# Side-chain requirements of a minibinder against anthranilate synthase component II

A lone cysteine lies among the loops that form most of the binding site on the target, anthranilate synthase component II of Haloarcula marismortui. All structures and binding outcomes here are computed, and none comes from an experiment.

Target sequence: MILIIDNYDSFAYNLVQYVGEFDDVTVRRNDAIDVEGIHELDPDGIVVSPGPGTPAEAGVSIDVFAETEYPALGVCLGHQALCAAHGTPVGHAPSVVHGKPSEVRHDGTRLYDGVDDPFEVGRYHSLAVKASELPDTLSETAHTNDEQGIVMGVQHAEKPHIGVQFHPESILTDAGKQIVENFCTGIAKA

Starting minibinder, 92 residues: DYEEKIKKILEKLKKIFGEGEYQAIDENYDPHIAIKFPDGSIILERDEDGELYISADGKEELIENLSEERKEEVKRLYEEFVKIVEEIIEKR

Folding the sequences together gives this model.
């Protein structure tokens, strides 16, 4: 069973449908469960959804990454919550290119098994983290294939915690289902 | 209920832009409609003034060849979509 922490995503069903192809899903709003409740559910893995606002406003989302050892994938806001759990500043992305998918390069970690390098992702903009501000506990796993090299993925050095700034549930993300499968059937089952 | 209303909007857009995959997405209160074709994509989004902005990758000619009547229809459908998203947000 995969627990999805819903950060009030207007279209949470996109992510739920993708994850639900690979395992049973339980959904909880970020303010309807705490760390103790997560331990009572005892999920195989946790997916922390996109949503509005900042990581500090996202209920239990930071605590998932700060206080639990469950395999966890942070998507967009959830990725930023992973970064924030380890003291990484989250600020505005330097620029937004509207109207087309972004190319992303990745480092071939387990989340990206069977994923082309580079690959296209659904749009990104708004908030991001800087590679220069990542602590030693996090490593960059993906970045935009351009001169800006915006951080698009991170992983924790020891915990099975992974973040992606892009939207694997977007139809514009070529390998989106593959990435979700790699988490749900691989990383979450390890 | 909201899902059915959005599905109807996407089906009407499909009659304008053609066969492809159609998806509603919202990132931080910024609602988008993404359309994926084998050879390109279209995104319906808001510009800085809150007005419909239509972007294309590989489908620029399709957008350029829309009649004024079809462009107005797309605008009305997008505005209806935005209102539905605003209602979803207000119920939070």
């Amino acid at each position: 069973m995969i627990l999805i922490i819903d950060n009030y995503d207007s279209f949470a069903y996109n992510l739920v449908q993708y994850v639900g192809e690979f395992d049973d899903v339980t959904v909880r709003r970020n303010d309807a469960i705490d760390v103790e409740g997560i331990h009572e559910l005892d999920p195989d893995g946790i997916v922390v959804s996109p949503g509005p606002g900042t990581p500090a406003e996202a209920g239990v989302s930071i605590d998932v990454f700060a206080e639990t050892e469950y395999p966890a994938l942070g998507v967009c806001l959830g990725h930023q919550a992973l970064c924030a759990a380890h003291g990484t500043p989250v600020g505005h992305a330097p620029s937004v290119v509207h109207g087309k998918p972004s190319e992303v390069r990745h480092d071939g970690t387990r989340l990206y098994d069977g994923v082309d390098d580079p690959f296209e992702v659904g749009r990104y903009h708004s908030l991001a983290v800087k590679a220069s501000e990542l602590p030693d506990t996090l490593s960059e796993t993906a970045h935009t294939n351009d001169e800006q090299g915006i951080v698009m993925g991170v992983q924790h050095a020891e915990k099975p915690h992974i973040g992606v700034q892009f939207h694997p549930e977007s139809i514009l993300t070529d390998a989106g289902k593959q990435i979700v499968e790699n988490f749900c059937t691989g990383i979450a089952k390890a | 209920d909201y899902e059915e209303k959005i599905k109807k909007i996407l089906e009407k857009l499909k009659k304008i832009f053609g066969e492809g995959e159609y998806q509603a997405i919202d990132e931080n209160y910024d609602p988008h409609i993404a359309i994926k074709f084998p050879d390109g994509s279209i995104i319906l989004e808001r510009d800085e003034d809150g007005e419909l902005y239509i972007s294309a990758d590989g489908k620029e000619e399709l957008i350029e060849n829309l009649s004024e009547e079809r462009k107005e229809e797309v605008k009305r459908l997008y505005e209806e979509f935005v209102k539905i998203v605003e209602e979803i947000i207000e119920k939070r």

Each variant mutates the incumbent, the best binder so far. Mutations carry forward only when their variant becomes the incumbent.

## 1. Positions 3, 35 and 45

Glycine in place of Glu3, valine in place of Ile35 and lysine in place of Glu45 are predicted to be tolerated, without gain. Strand position 45 loses its hydrogen bond to target His98, while binder Glu27 gains bonds to the target backbone, perhaps in compensation.

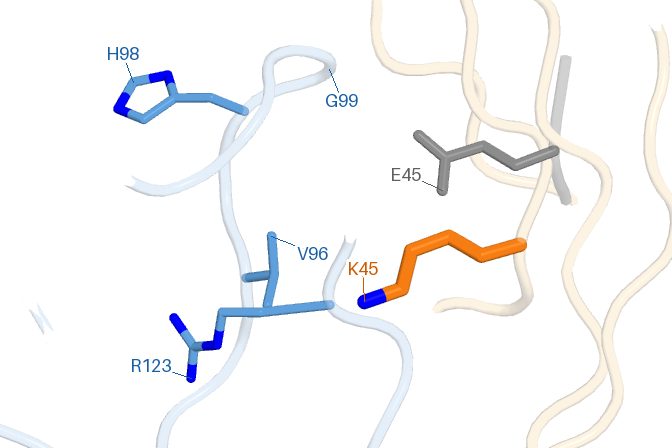
Lysine (orange) in place of Glu45 (gray), with target Val96 and His98 (blue). Throughout, dashed lines are the polar contacts of just the one model drawn; the text follows the consensus of the predictions, so the two can differ.

## 2. Positions 32, 57 and 89

With arginine in place of His32, glutamate in place of Asp57 and valine in place of Ile89, predicted affinity falls. Arg32 reaches target Tyr124 and Val89 meets target Pro52, but position 57 loosens against target Lys100. No single mutation can be blamed.

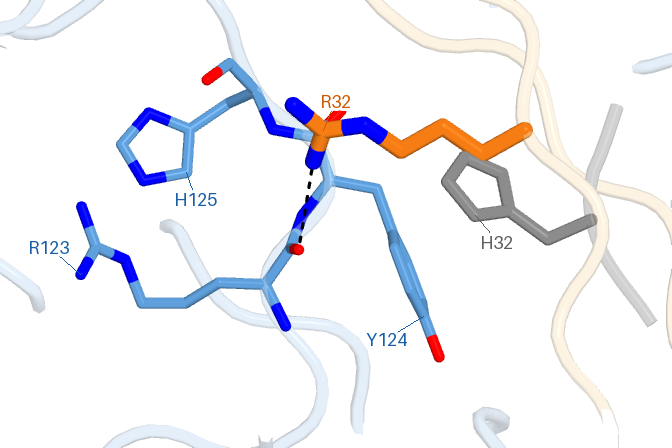
Arginine in place of His32, with target Arg123 and Tyr124.

## 3. Positions 32, 35 and 57

Methionine in place of both His32 and Ile35, with glycine in place of Asp57, leaves predicted affinity about level. Met32 rests on target Tyr124, and Gly57 trades packing against target Lys100 for a backbone hydrogen bond with neighbouring Gly99.

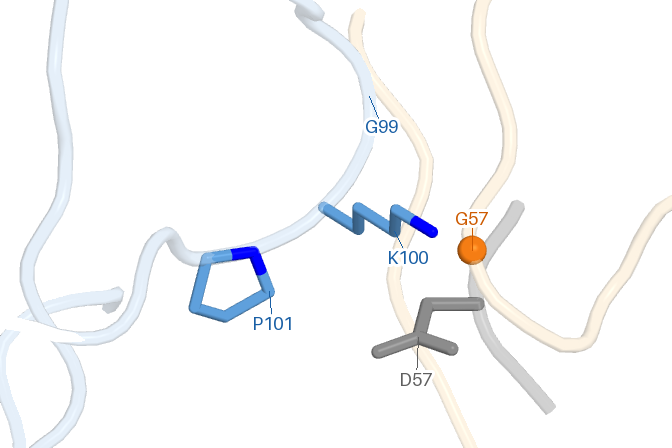
Glycine in place of Asp57, with target Gly99 and Lys100.

## 4. Positions 55, 57 and 92

Histidine in place of Ser55, glutamate in place of Asp57 and serine in place of Arg92 are predicted to diminish binding. His55 bonds to target Gly99, but Glu57 leaves the interface and the shortened terminal side chain loses target Pro52. Glu57, shared with variant 2, is suspect but never isolated.

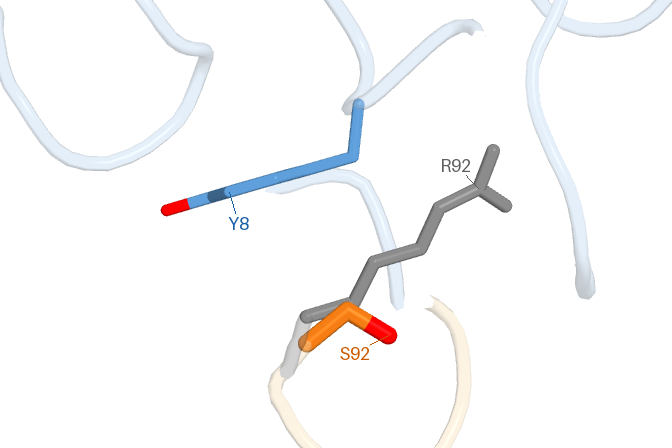
Serine in place of Arg92 by target Tyr8, with the old binder laid onto the new pose.

## 5. Position 32

Proline in place of His32 is predicted to boost binding greatly, and this variant becomes the incumbent. Histidine made no steady contact from this second-strand position, whereas proline lies against target Tyr124. Arginine and methionine also reached that ring, in combinations that brought no gain, so proline's backbone rigidity may be what matters.

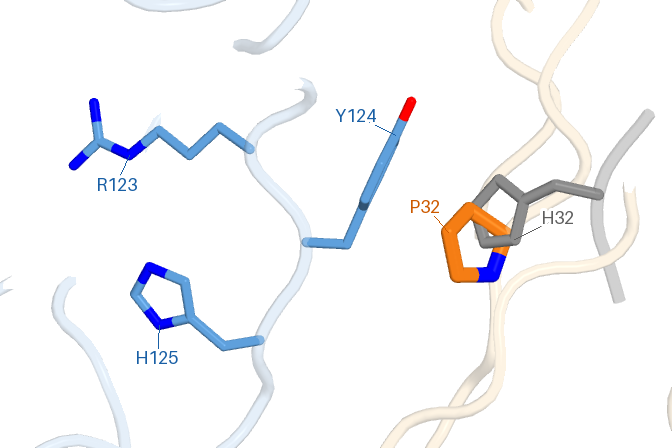
Proline in place of His32, with target Tyr124.

## 6. Position 31

Isoleucine in place of Pro31 is predicted to be severely damaging. Neither residue holds a steady target contact, yet nearby binder Asn28 and Tyr29 lose hydrogen bonds to target Gly53, Ser126 and Leu127. Proline probably maintains the shape of their loop.

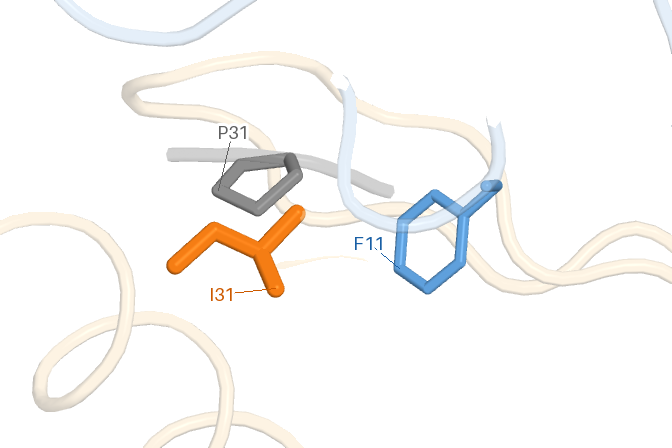
Isoleucine in place of Pro31, with target Phe11.

## 7. Positions 27, 28 and 45

With aspartate in place of both Glu27 and Asn28, and alanine in place of Glu45, the modelled interface deteriorates sharply. The shorter Asp27 loses target His167, and Asp28 loses target Gly53 and Gln80, plausibly because a carboxylate cannot donate hydrogen bonds as an amide does. Ala45 still touches target His98. The individual costs remain unknown.

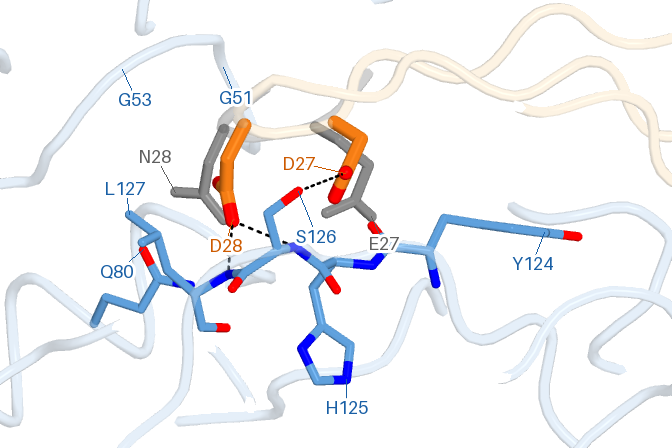
Aspartate in place of Asn28 and Glu27, with target Gly53, Gln80 and His125.

## 8. Position 26

Glutamine in place of Asp26 makes little difference to predicted affinity. It removes a negative charge beside target Asp9 and hydrogen-bonds to target Ser10. Losses elsewhere, including the bond from binder Glu27 to target His167, may cancel these gains.

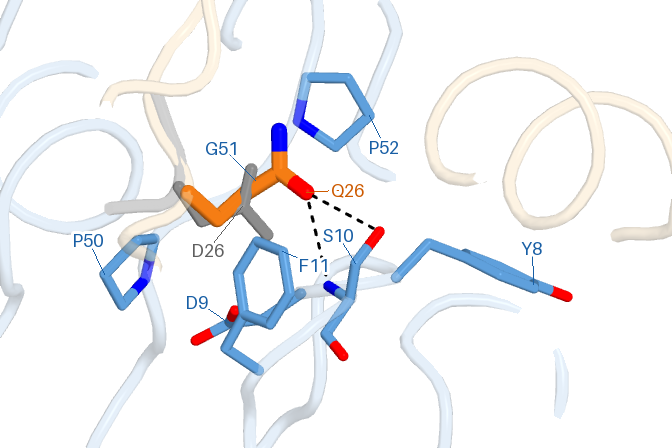
Glutamine in place of Asp26, with target Asp9 and Ser10.

## 9. Position 30

Glutamine in place of Asp30 is predicted to be damaging. A glancing contact with target Ser126 disappears, and binder Asn28 loses its bond to target Leu127. Aspartate may therefore act mainly by supporting the loop.

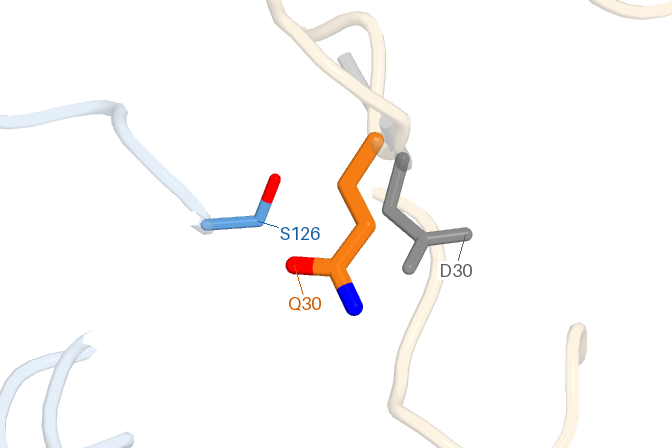
Glutamine in place of Asp30, with target Ser126.

## 10. Positions 27, 28 and 29

Given aspartate in place of Glu27, proline in place of Asn28 and glutamate in place of Tyr29, predicted affinity falls steeply. Asp27 again misses target His167, Pro28 has no amide for target Gln80, and Glu29 gives up the ring's packing against target Gly53 and Leu127. Any of these could contribute.

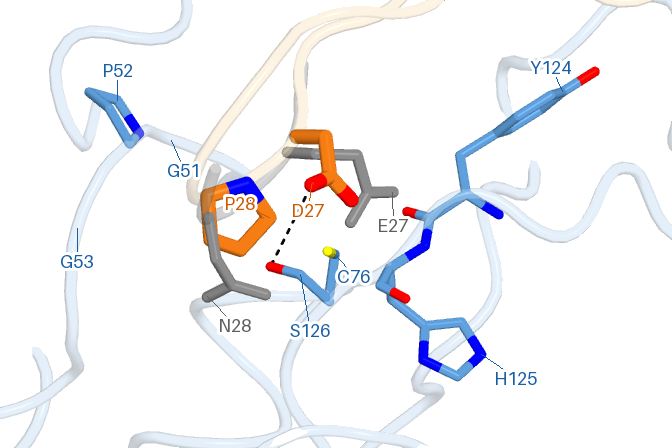
Proline in place of Asn28 and aspartate in place of Glu27, with target Gly53, Cys76 and His125.

## 11. Positions 2, 26 and 74

Phenylalanine in place of Tyr2, glutamine in place of Asp26 and isoleucine in place of Val74 are predicted to be advantageous, and all three join Pro32 in the incumbent. Lacking tyrosine's hydroxyl, Phe2 on the first helix newly settles against target Ser10 and Phe11. Gln26 repeats its earlier contacts, while Ile74 stays off the interface. Since Gln26 alone was neutral, Phe2 is a plausible but unproven source of the gain.

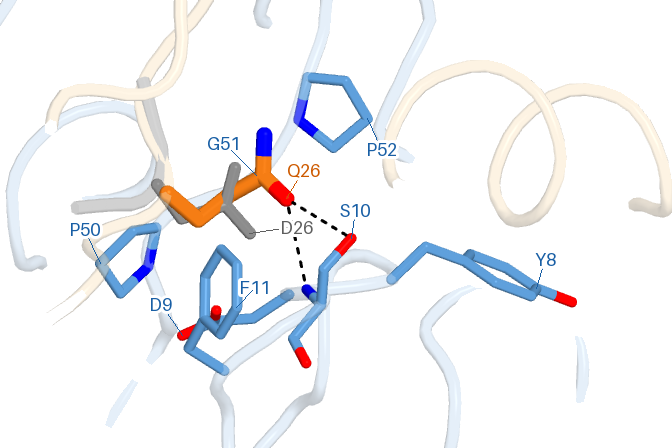
Glutamine in place of Asp26, with target Asp9, Ser10 and Pro52.

## 12. Position 26

With leucine in place of Gln26, the modelled interface deteriorates. Leucine stays against target Asp9 but loses the hydrogen bonds to target Ser10 and the packing against target Pro50 and Pro52. This loop position seems better suited to a polar side chain.

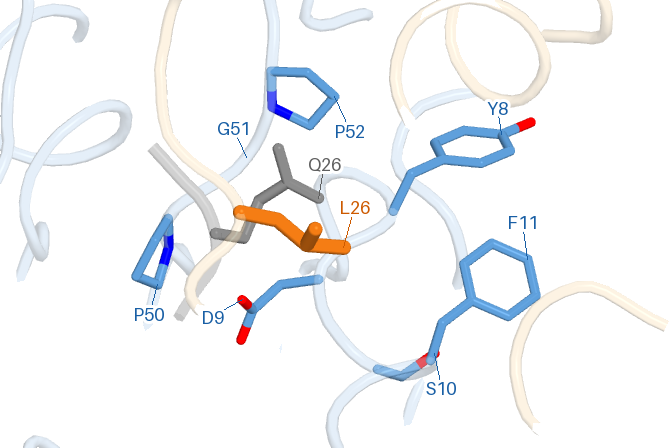
Leucine in place of Gln26, with target Ser10, Pro50 and Pro52.

## 13. Position 27

Glutamine in place of Glu27 is predicted to be tolerated, and the incumbent stands. It preserves the packing against target Tyr124 and His125 and the bonds to target Ser126, suggesting that the charge is dispensable.

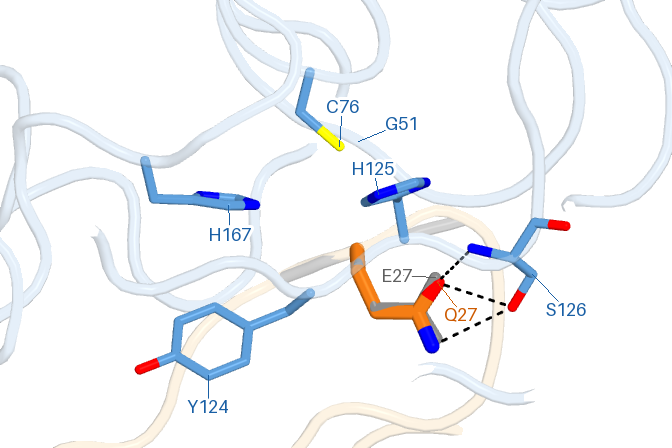
Glutamine in place of Glu27, with target Tyr124, His125 and Ser126.

## 14. Position 36

Methionine in place of Lys36 is predicted to diminish binding greatly. From the second strand, it still lies against target Ile171 and Leu172, but forfeits the salt bridge to target Asp174 and the hydrogen bond to the Ile171 backbone. Hydrophobic contact apparently cannot replace the charged amine.

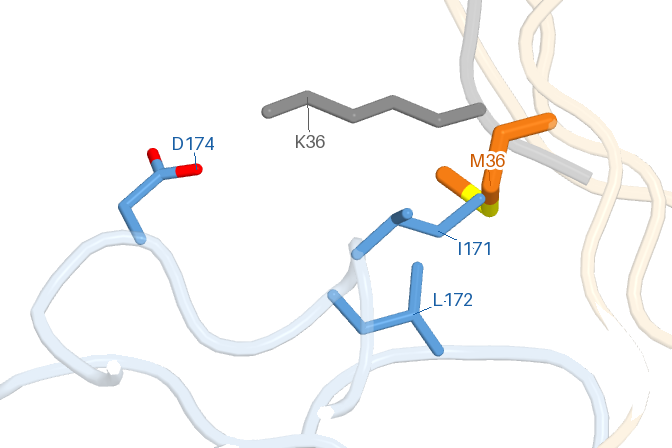
Methionine in place of Lys36, with target Ile171, Leu172 and Asp174.

## 15. Position 21

Histidine in place of Glu21 is predicted to be highly damaging. The first-strand glutamate only grazes target Ile171, and the variant cannot be placed reliably on the target, so contacts do not explain the result.

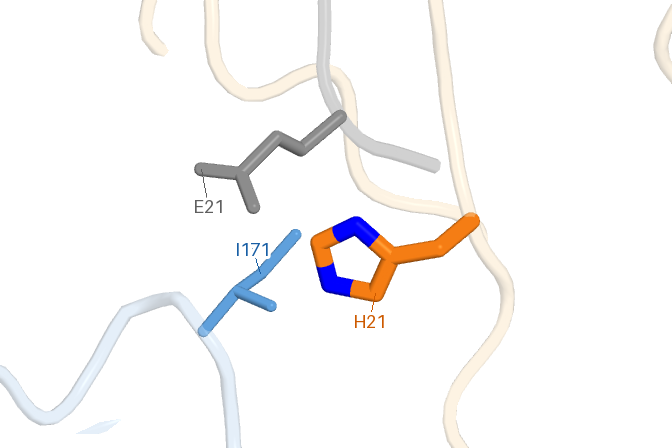
Histidine in place of Glu21 by target Ile171, with the variant laid onto the earlier design's pose.

## 16. Positions 36, 60 and 92

With threonine in place of Lys36, aspartate in place of Glu60 and proline in place of Arg92, predicted affinity falls. The salt bridge to target Asp174 is lost again, although Pro92 also releases target Tyr8 and may share the cost. Position 60 has no steady contact either way.

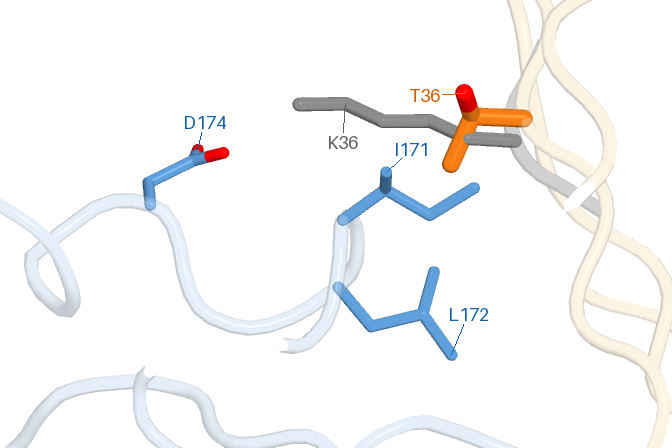
Threonine in place of Lys36, with target Ile171, Leu172 and Asp174.

## 17. Positions 27, 43 and 60

Aspartate in place of Glu27, tyrosine in place of Ile43 and glutamine in place of Glu60 make the modelled interface deteriorate markedly. Asp27 keeps its partners, while the bulkier Tyr43 shifts from target Leu172 to target His98 and Gly99, and binder Ala34 loses target Ile171. Disturbed strand packing is one possible cause, though every variant containing Asp27 fares badly.

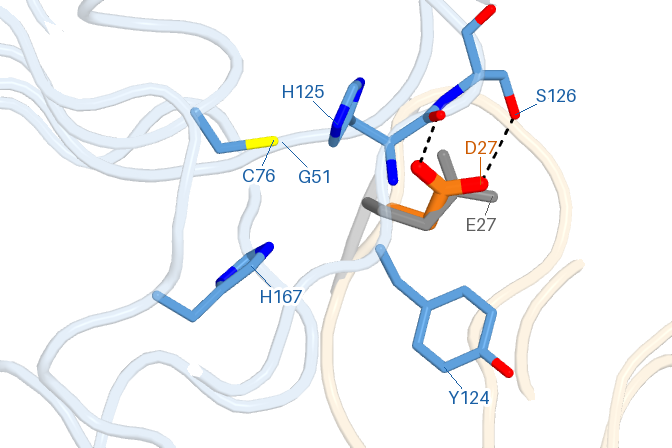
Aspartate in place of Glu27, with target Tyr124, His125 and Ser126.

## The resulting design and what the target favors

Variant 11 is the best overall, carrying Phe2, Gln26, Pro32 and Ile74. Its interface is modelled with confidence, and it is predicted to bind far better than the start.

Final sequence: DFEEKIKKILEKLKKIFGEGEYQAIQENYDPPIAIKFPDGSIILERDEDGELYISADGKEELIENLSEERKEEIKRLYEEFVKIVEEIIEKR

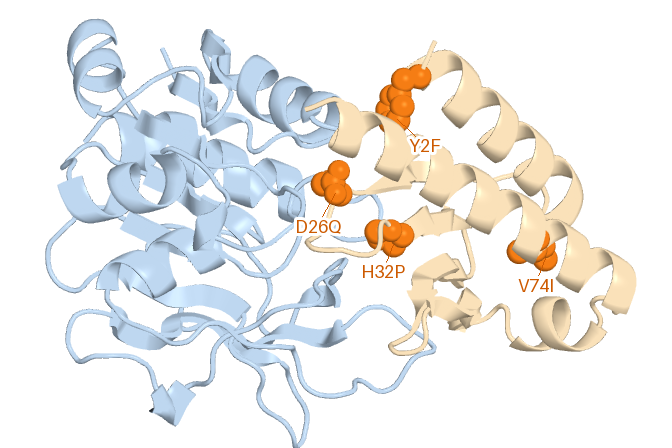
The final complex, with the target pale blue, the binder pale orange and side chains that differ from the start as orange spheres.

The predictions favor a polar, well-supported binder loop. Gln26 bonds to target Ser10, glutamate or glutamine at 27 lies along target Tyr124 and His125, and Asn28 and Tyr29 engage target Gly53, Ser126 and Leu127. Asp30 and Pro31 appear to brace this loop, and Pro32, against target Tyr124, gives the clearest single gain.

On the binder's strands, the predictions favor positively charged Lys36 opposite target Asp174, with aliphatic Ala34 and Ile43 against target Leu172. Glu21 is worth retaining, for reasons that remain unclear. From the helices, hydrophobic Phe2, Ile6, Phe81 and Val85 gather around target Phe11.

The models disfavor an uncharged residue at binder position 36, leucine at 26, histidine at 21, glutamine at 30 and isoleucine at 31. Aspartate at 27, replacement of Asn28 and glutamate at 57 also look unfavorable, although that evidence comes only from combined mutations.